# Shaping a minibinder against a DUF1499 protein

The target is a bacterial DUF1499 domain-containing protein, and the sequence used here may represent a single domain of it.

Target sequence: MIFTGKRPDNLGVRDGKLAPCPPSPNCVSSQASDPLHQIAPLSFTSNPEQALSKLKGIIQSLPRTKLITETEDYLYAEFKSGLMGFVDDVEFYLDHNSNIIHMRSASRLGYGDLGVNRQRIETIRSKFN

The binder is a helical miniprotein of 63 residues.

Starting sequence: DQEKLIEDALKSIYENRKYFAKKLKTEEKMDEFMKDDLNPVTGFMSEKEKKEFKEKIKKILKQ

Predicted complex (target, then binder):
Amino acid sequence: MIFTGKRPDNLGVRDGKLAPCPPSPNCVSSQASDPLHQIAPLSFTSNPEQALSKLKGIIQSLPRTKLITETEDYLYAEFKSGLMGFVDDVEFYLDHNSNIIHMRSASRLGYGDLGVNRQRIETIRSKFN
Amino acid sequence: DQEKLIEDALKSIYENRKYFAKKLKTEEKMDEFMKDDLNPVTGFMSEKEKKEFKEKIKKILKQ
């Protein structure tokens, strides 16, 4: 039995925003305002190209990741669990006006995530800073 | 439906029990599996429910 789930239809950036988190706690977003889903964005002082290149290198260093989409200001990667194949979708959007990178990390299936989406983001933040 | 996801996960573990038994030989590997792999299944369970679910998996892997 395969637990990959279906790739969501709401990936990408629309009017400067990543998709909102659903009510479930297995999603974090730097554009959410509520404590359940809120995380801080990444900030950078380098040029945008250098910031995204650094972030891409970090994402590709993590186990079981697959970079799916890369544009001038957007990265999307899948993180797959090691044995069951559950997928979390992780997105990054660079806002040129504010020198920050917005982030969203969300599980495709289930309701809870034991904090793994938030932990992933904090691991990336630690490596990015 | 959370109950369906739980049932489907147990079914998949049973169907592939020789594989999982090899991968989950130690308590450390079982705990990693519970957190890093099964979080969509167990993510809203109480600590008691998670312990019971882990014991169900261990019983499956003995077969």
């Amino acid at each position: 039995m395969i637990f990959t789930g279906k790739r969501p239809d709401n990936l990408g950036v629309r009017d400067g925003k990543l998709a909102p988190c659903p009510p479930s706690p297995n999603c974090v977003s730097s554009q959410a305002s509520d404590p359940l889903h809120q995380i801080a964005p990444l900030s950078f002082t380098s040029n945008p190209e250098q910031a995204l290149s650094k972030l891409k290198g970090i994402i590709q260093s993590l186990p079981r990741t697959k970079l799916i989409t890369e544009t001038e200001d957007y990265l999307y990667a899948e993180f797959k669990s090691g044995l069951m194949g559950f997928v979390d979708d992780v997105e990054f959007y660079l806002d040129h006006n504010s020198n920050i990178i917005h982030m969203r990390s969300a599980s495709r299936l289930g309701y809870g995530d034991l904090g793994v989406n938030r932990q992933r983001i904090e691991t990336i933040r630690s490596k990015f800073n | 439906d959370q109950e369906k996801l739980i049932e489907d996960a147990l079914k998949s573990i049973y169907e592939n029990r020789k594989y999982f038994a090899k991968k989950l030989k130690t308590e450390e590997k079982m705990d990693e599996f519970m957190k890093d792999d099964l979080n969509p299944v167990t993510g809203f369970m109480s600590e008691k429910e998670k312990k019971e679910f882990k014991e169900k998996i261990k019983k499956i892997l003995k077969q």

The site consists mostly of loops. Target I2, F3, L83, M84 and F86 offer hydrophobic side chains, while target S81 and the backbone just after it offer hydrogen bonds. Target residues L109 to L114 form another loop, with V116 in the following helix.

The structures here are models, so every effect on binding is a prediction, not a measurement. Each design is made from and compared with the current lead, initially the starting sequence. Mutations are always in the binder, and target residues are labeled as such.

## Helices 1 and 2 along the hydrophobic patch

Design 1 changes D to S at position 8, L to E at position 24 and D to S at position 36. Computed binding goes down sharply. In the lead, D8 of helix 1 rests against target M1 and F3, loop residue L24 grazes target L83, and D36 of helix 2 grazes target S81. The variant cannot be placed reliably, so its contacts offer no explanation.

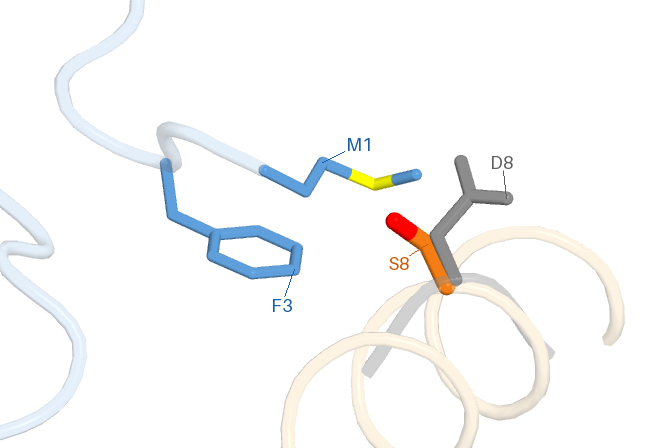
D to S at position 8, overlaid on the lead's pose near target M1 and F3, with the old side chain gray, the new one orange and target residues blue. Each close-up shows one of several predicted models, with close polar atoms joined by dashes; a bond that most other predictions lack is treated as absent in the text.

Design 2 takes the same positions: D to F at position 8, L to F at position 24 and D to E at position 36. It is a far poorer predicted binder. An aromatic ring could in principle suit target F3 or L83, but no dependable complex emerges, and the three effects cannot be separated.

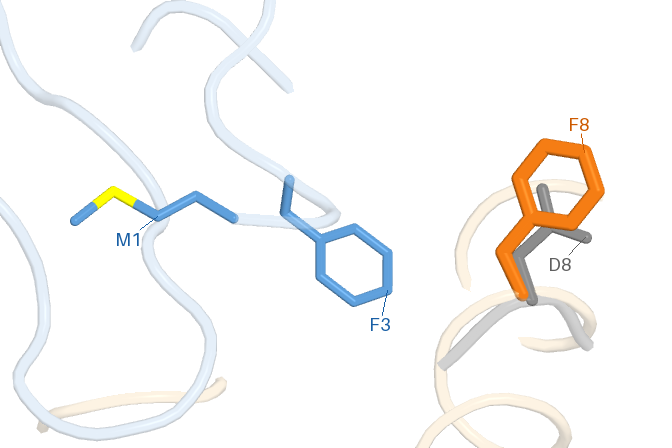
D to F at position 8, beside target M1 and F3.

Design 3 combines L to F at position 24, K to N at position 35, D to S at position 37 and T to S at position 42. Predicted binding is much weaker. In the lead, K35 touches target V116, and D37 hydrogen-bonds to target S81 and the backbone of target G82, L83 and M84. Short, neutral serine probably cannot sustain that network, although the new pose is too uncertain to tell.

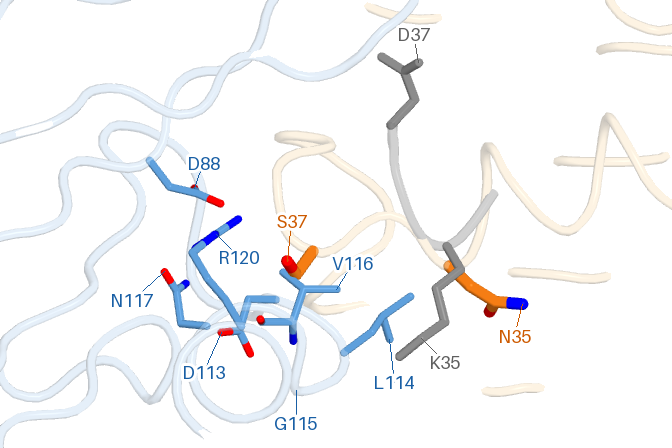
D to S at position 37 and K to N at position 35, overlaid on the lead's pose, with target D88, L114 and V116.

Design 4 changes L to I at position 5, M to L at position 34, V to F at position 41 and T to F at position 42. It scores far below the current lead. L5 and V41 both sit against target F86, while M34 and T42 skim target L114. Two new rings may crowd this surface, but there is no trustworthy pose to confirm it.

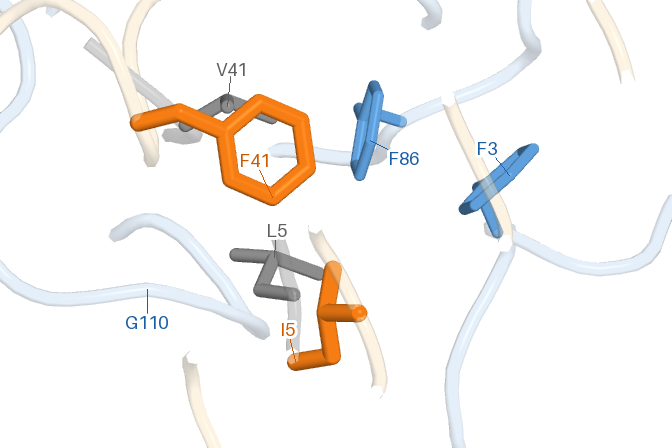
L to I at position 5 and V to F at position 41, with target F3, F86 and G110.

Design 5 brings L to Y at position 5, D to Y at position 8, A to K at position 9 and K to I at position 35. The set is predicted to be very harmful. L5, D8 and A9 line the side of helix 1 facing target F3. Added bulk and a lysine charge may fit poorly there, though the variant's placement is unresolved.

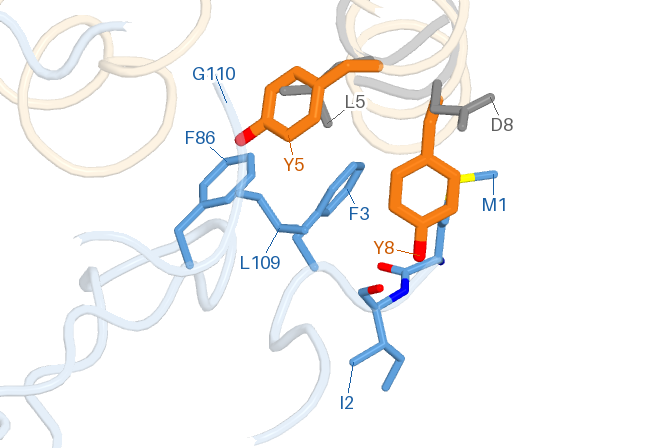
L to Y at position 5 and D to Y at position 8, overlaid on the lead's pose near target M1, F3 and F86.

Design 6 makes one mutation, Q to R at position 2, which is predicted to be harmless, with no clear gain. Q2 only brushes target G110 and Y111, and arginine finds no lasting partner. Binder K35 picks up target L114, but the current lead stays.

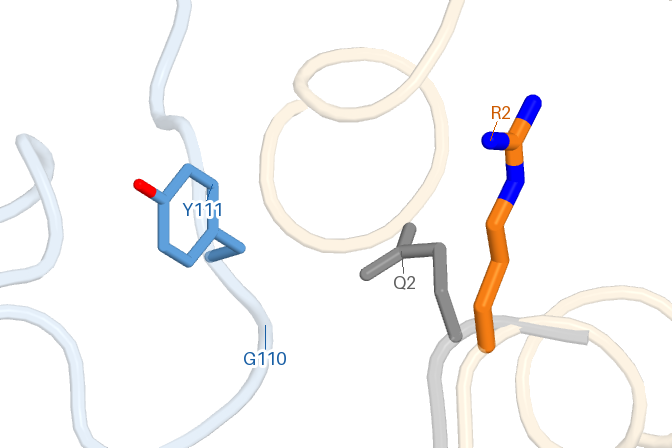
Q to R at position 2, near target G110 and Y111.

Design 7 changes A to Q at position 9, F to S at position 20 and K to V at position 23. Computed binding falls steeply. In helix 1 of the lead, F20 covers target L83 and M84, and K23 also leans on target L83. The variant has no reliable pose, and losing that hydrophobic cover is a plausible cause.

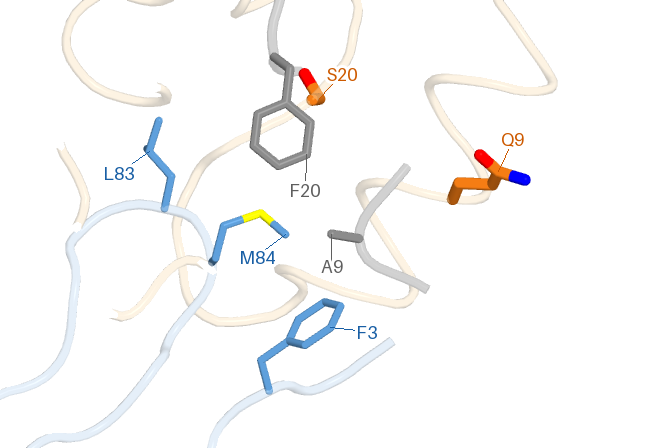
A to Q at position 9 and F to S at position 20, overlaid on the lead's pose near target F3, L83 and M84.

## Helix 2 and the loop around target L114

Design 8 joins S to F at position 12, D to E at position 37, N to R at position 39 and V to I at position 41. It is a much poorer predicted binder. F12 adds contact with target M84, and E37 keeps the hydrogen bonds. R39 forms a salt bridge with target D88 but lies near the like charge of target R120. Meanwhile, I41 hardly reaches target F86, and F20 and K23 lose target L83. These costs may outweigh the new contacts.

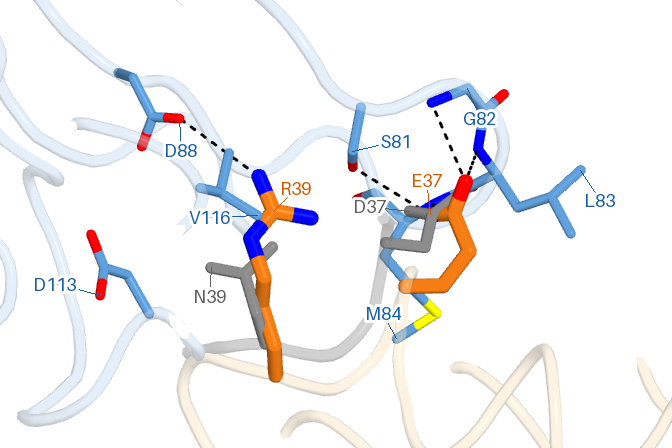
D to E at position 37 and N to R at position 39, with target S81 to M84, D88, D113 and V116.

Design 9 changes only N to P at position 39. Predicted binding is stronger, and this becomes the current lead. Proline meets target D113, L114 and V116 just as asparagine does, and binder L38 loses target M84, so the contacts do not readily explain the gain. Proline restricts the backbone and may hold this part of helix 2 in a suitable shape.

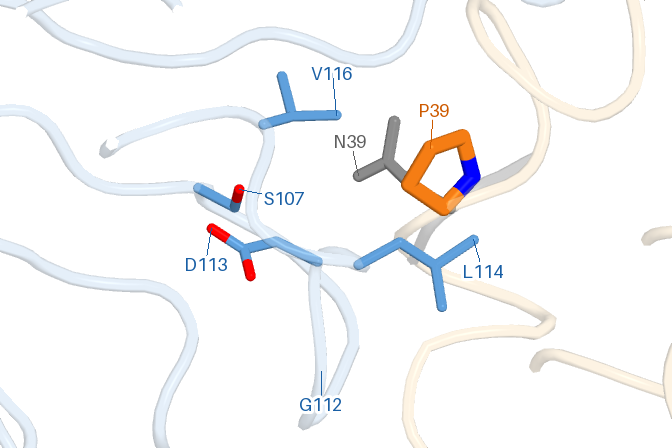
N to P at position 39, facing target D113, L114 and V116.

Design 10 adds Q to R at position 2, D to E at position 36 and G to S at position 43. It scores far below the current lead. In that lead, Q2 hydrogen-bonds to the backbone of target Y111, while D36 forms a salt bridge with target R64 and a hydrogen bond to the backbone of target G82. These disappear, as does the packing of L5 on target F86 and L109. New contacts, including a bond from S43 to the backbone of target G112, apparently cannot compensate.

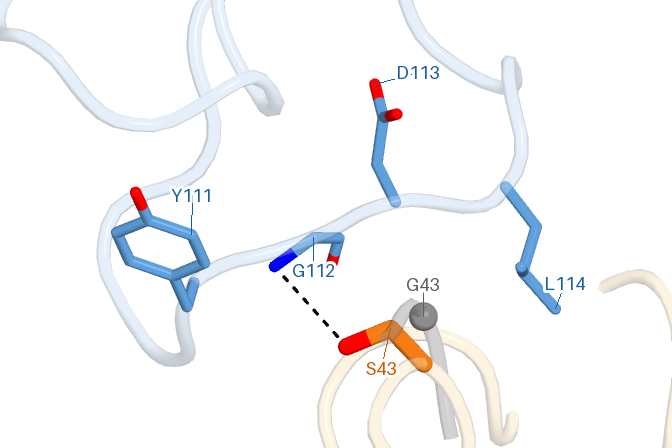
G to S at position 43, beside target Y111 to L114.

## The middle of helix 1, facing target F3 and M84

Design 11 changes S to F at position 12, F to S at position 44 and K to E at position 59. Computed binding goes up, and all three mutations carry forward. Where S12 touches only target F3, phenylalanine also reaches target M84, as binder I13 and L38 now do. Neither S44 in a loop nor E59 in helix 3 has a steady target partner. The ring is thus the likeliest contributor, though it is not tested alone and does not rescue design 8.

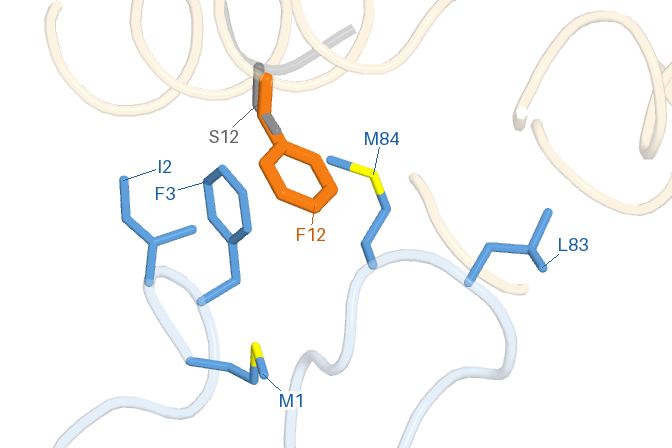
S to F at position 12, with target I2, F3 and M84.

Design 12 combines F to Y at position 12, I to V at position 13, K to R at position 35 and T to I at position 42. The set is predicted to be helpful and gives the new current lead. Y12 keeps target F3 and M84 and adds target I2. I42 settles against target L114, which threonine only skims. V13 draws back from target M84, and R35 remains marginal at target V116. Broader hydrophobic coverage may explain the gain, but the credit belongs to the group.

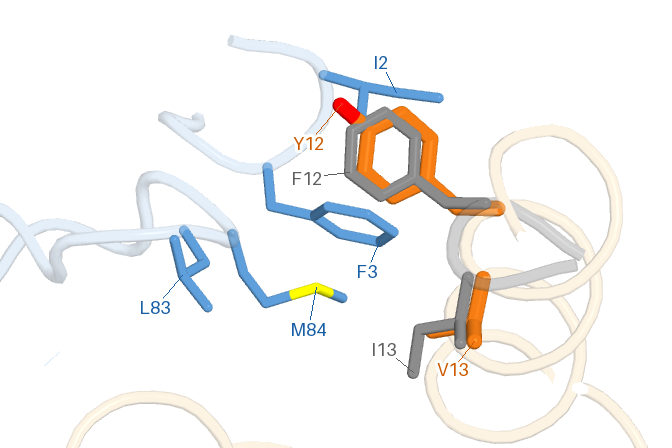
F to Y at position 12 and I to V at position 13, with target I2, F3, L83 and M84.

## Helix 2 at the turn after target S81

Design 13 changes F to W at position 33, D to E at position 36 and D to T at position 37. Predicted binding is far weaker. W33 retains target L83 and M84, and E36 stays peripheral. T37 still touches the target but makes none of aspartate's hydrogen bonds, probably the main cost. Binder L5 also loses target F86.

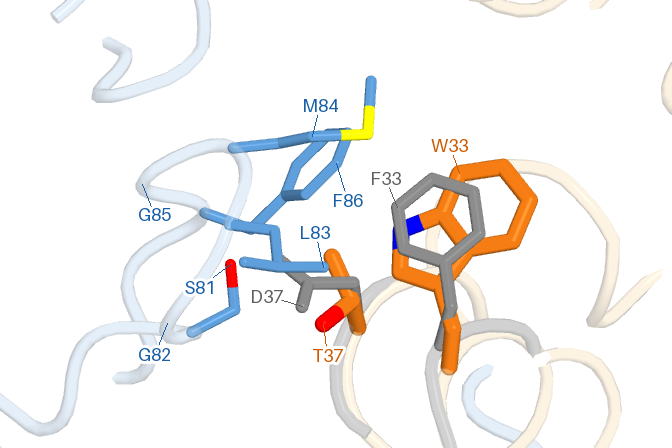
D to T at position 37 and F to W at position 33, against target S81 to F86.

Design 14 brings Q to K at position 2, D to T at position 36 and D to G at position 37. It is a far poorer predicted binder. Glycine has no side chain to bond with the target's turn, and the link from Q2 to target Y111 is also at risk. Without a credible pose, both explanations remain inferences.

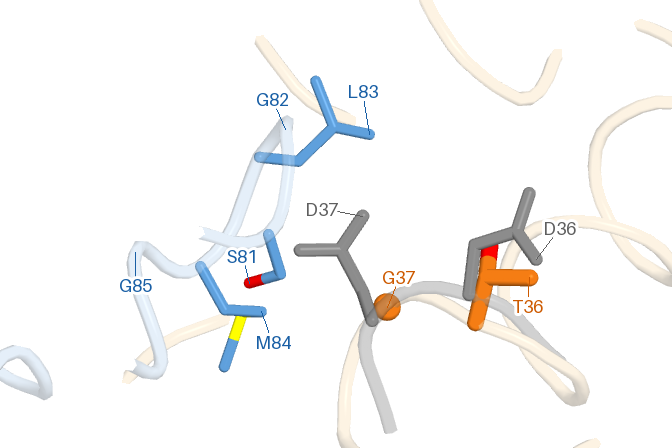
D to G at position 37 and D to T at position 36, overlaid on the lead's pose near target S81 to G85.

Design 15 changes L to I at position 5, D to E at position 37 and G to S at position 43. It scores below the current lead. E37 preserves the hydrogen bonds and adds one to the backbone of target G82, while S43 bonds to that of target G112. However, I5 loses target F3, and E37 no longer packs against target M84. Extra hydrogen bonds may not repay lost packing.

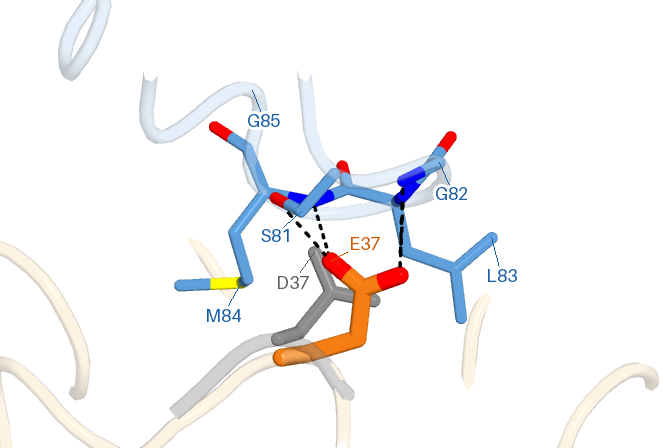
D to E at position 37, beside target S81 to G85.

## Positions 39 and 40, between target F86 and V116

Design 16 changes P to M at position 39, and computed binding goes down. Methionine touches the same target residues, D113, L114 and V116. Since asparagine does too, proline's advantage seems to lie in its shape or rigidity.

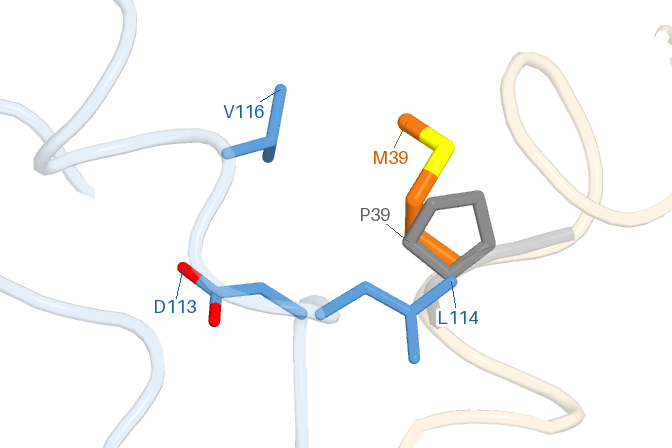
P to M at position 39, facing target D113, L114 and V116.

Design 17 changes P to I at position 40, which is predicted to be very harmful. Isoleucine keeps target F86 and adds target S107, L109 and D113, while binder L5 loses target L109. The larger side chain may displace its neighbor, or the backbone may depend on proline here.

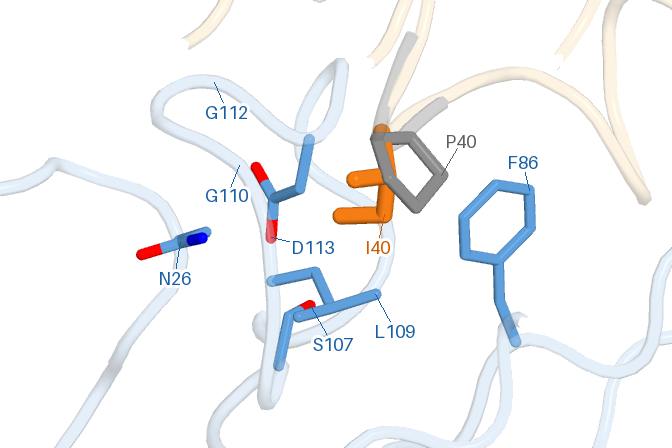
P to I at position 40, among target F86, S107, L109 and D113.

Design 18 combines P to N at position 39, P to Q at position 40 and V to I at position 41. Predicted binding is much weaker. Q40 gains hydrogen bonds to target D88 and S107, N39 and I41 keep the existing partners, and Y12 loses target I2. Removing both prolines probably costs more than the polar contacts return.

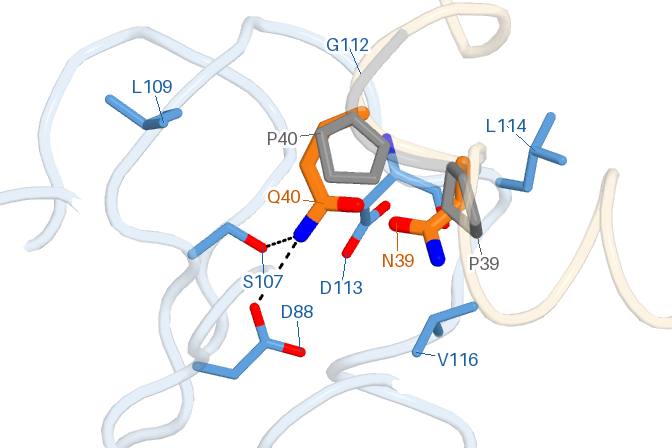
P to Q at position 40 and P to N at position 39, with target D88, S107, L109 and L114.

Design 19 changes L to I at position 5, Y to L at position 12, D to E at position 37 and P to G at position 40. It scores far below the current lead. The mutations alter residues facing target F3, S81, M84 and F86 all at once, and glycine may loosen the backbone. No reliable complex is available to separate these effects.

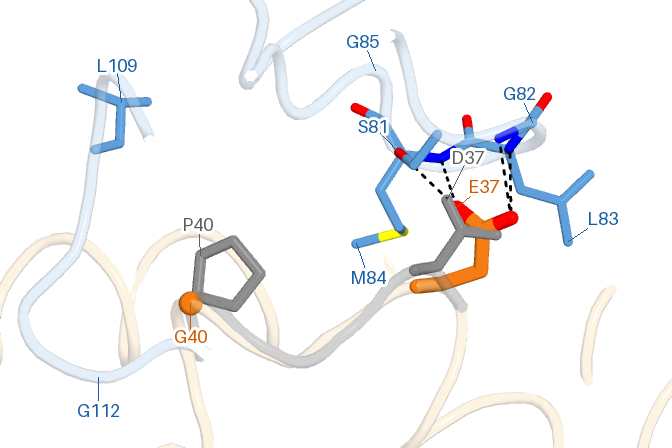
D to E at position 37 and P to G at position 40, with target S81 to G85, L109 and G112.

## The whole interface

Design 12 is the best overall, a far better predicted binder than the start, with a confidently modeled interface. Its new residues are Y12, V13, R35, P39, I42, S44 and E59.

Final sequence: DQEKLIEDALKYVYENRKYFAKKLKTEEKMDEFMRDDLPPVIGSMSEKEKKEFKEKIKEILKQ

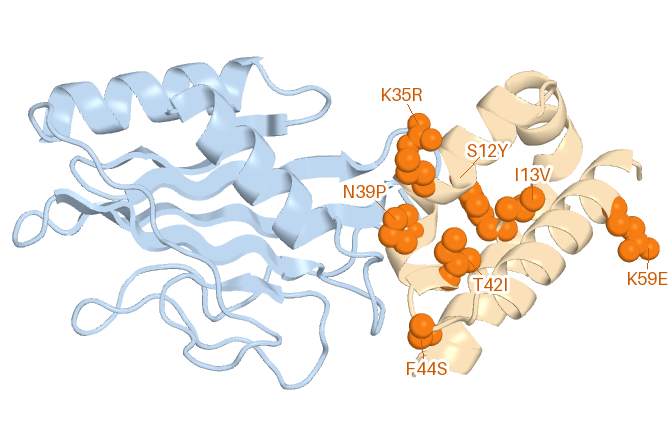
The final complex, with the target pale blue, the binder pale orange and side chains that differ from the start as orange spheres.

The predictions favor broad hydrophobic contact around a polar anchor. On helix 1, that means leucine at position 5 against target F3, F86 and L109, and an aromatic ring at position 12 spanning target F3 and M84. Binder F20 and F33 cover target L83 and M84, compact V41 meets target F86, and I42 meets target L114. The anchor is aspartate at position 37, bonded to target S81 and the nearby backbone. Every design replacing it fares worse, even with glutamate. All of these preferences are inferred from grouped mutations.

Single mutations give the clearest evidence, and they favor proline at both positions 39 and 40. The predictions argue against replacing either proline, removing the aspartate, stripping cover from target L83 and M84, or enlarging positions 5 and 41. They also warn against accepting a new hydrogen bond or salt bridge when existing packing is lost along with it.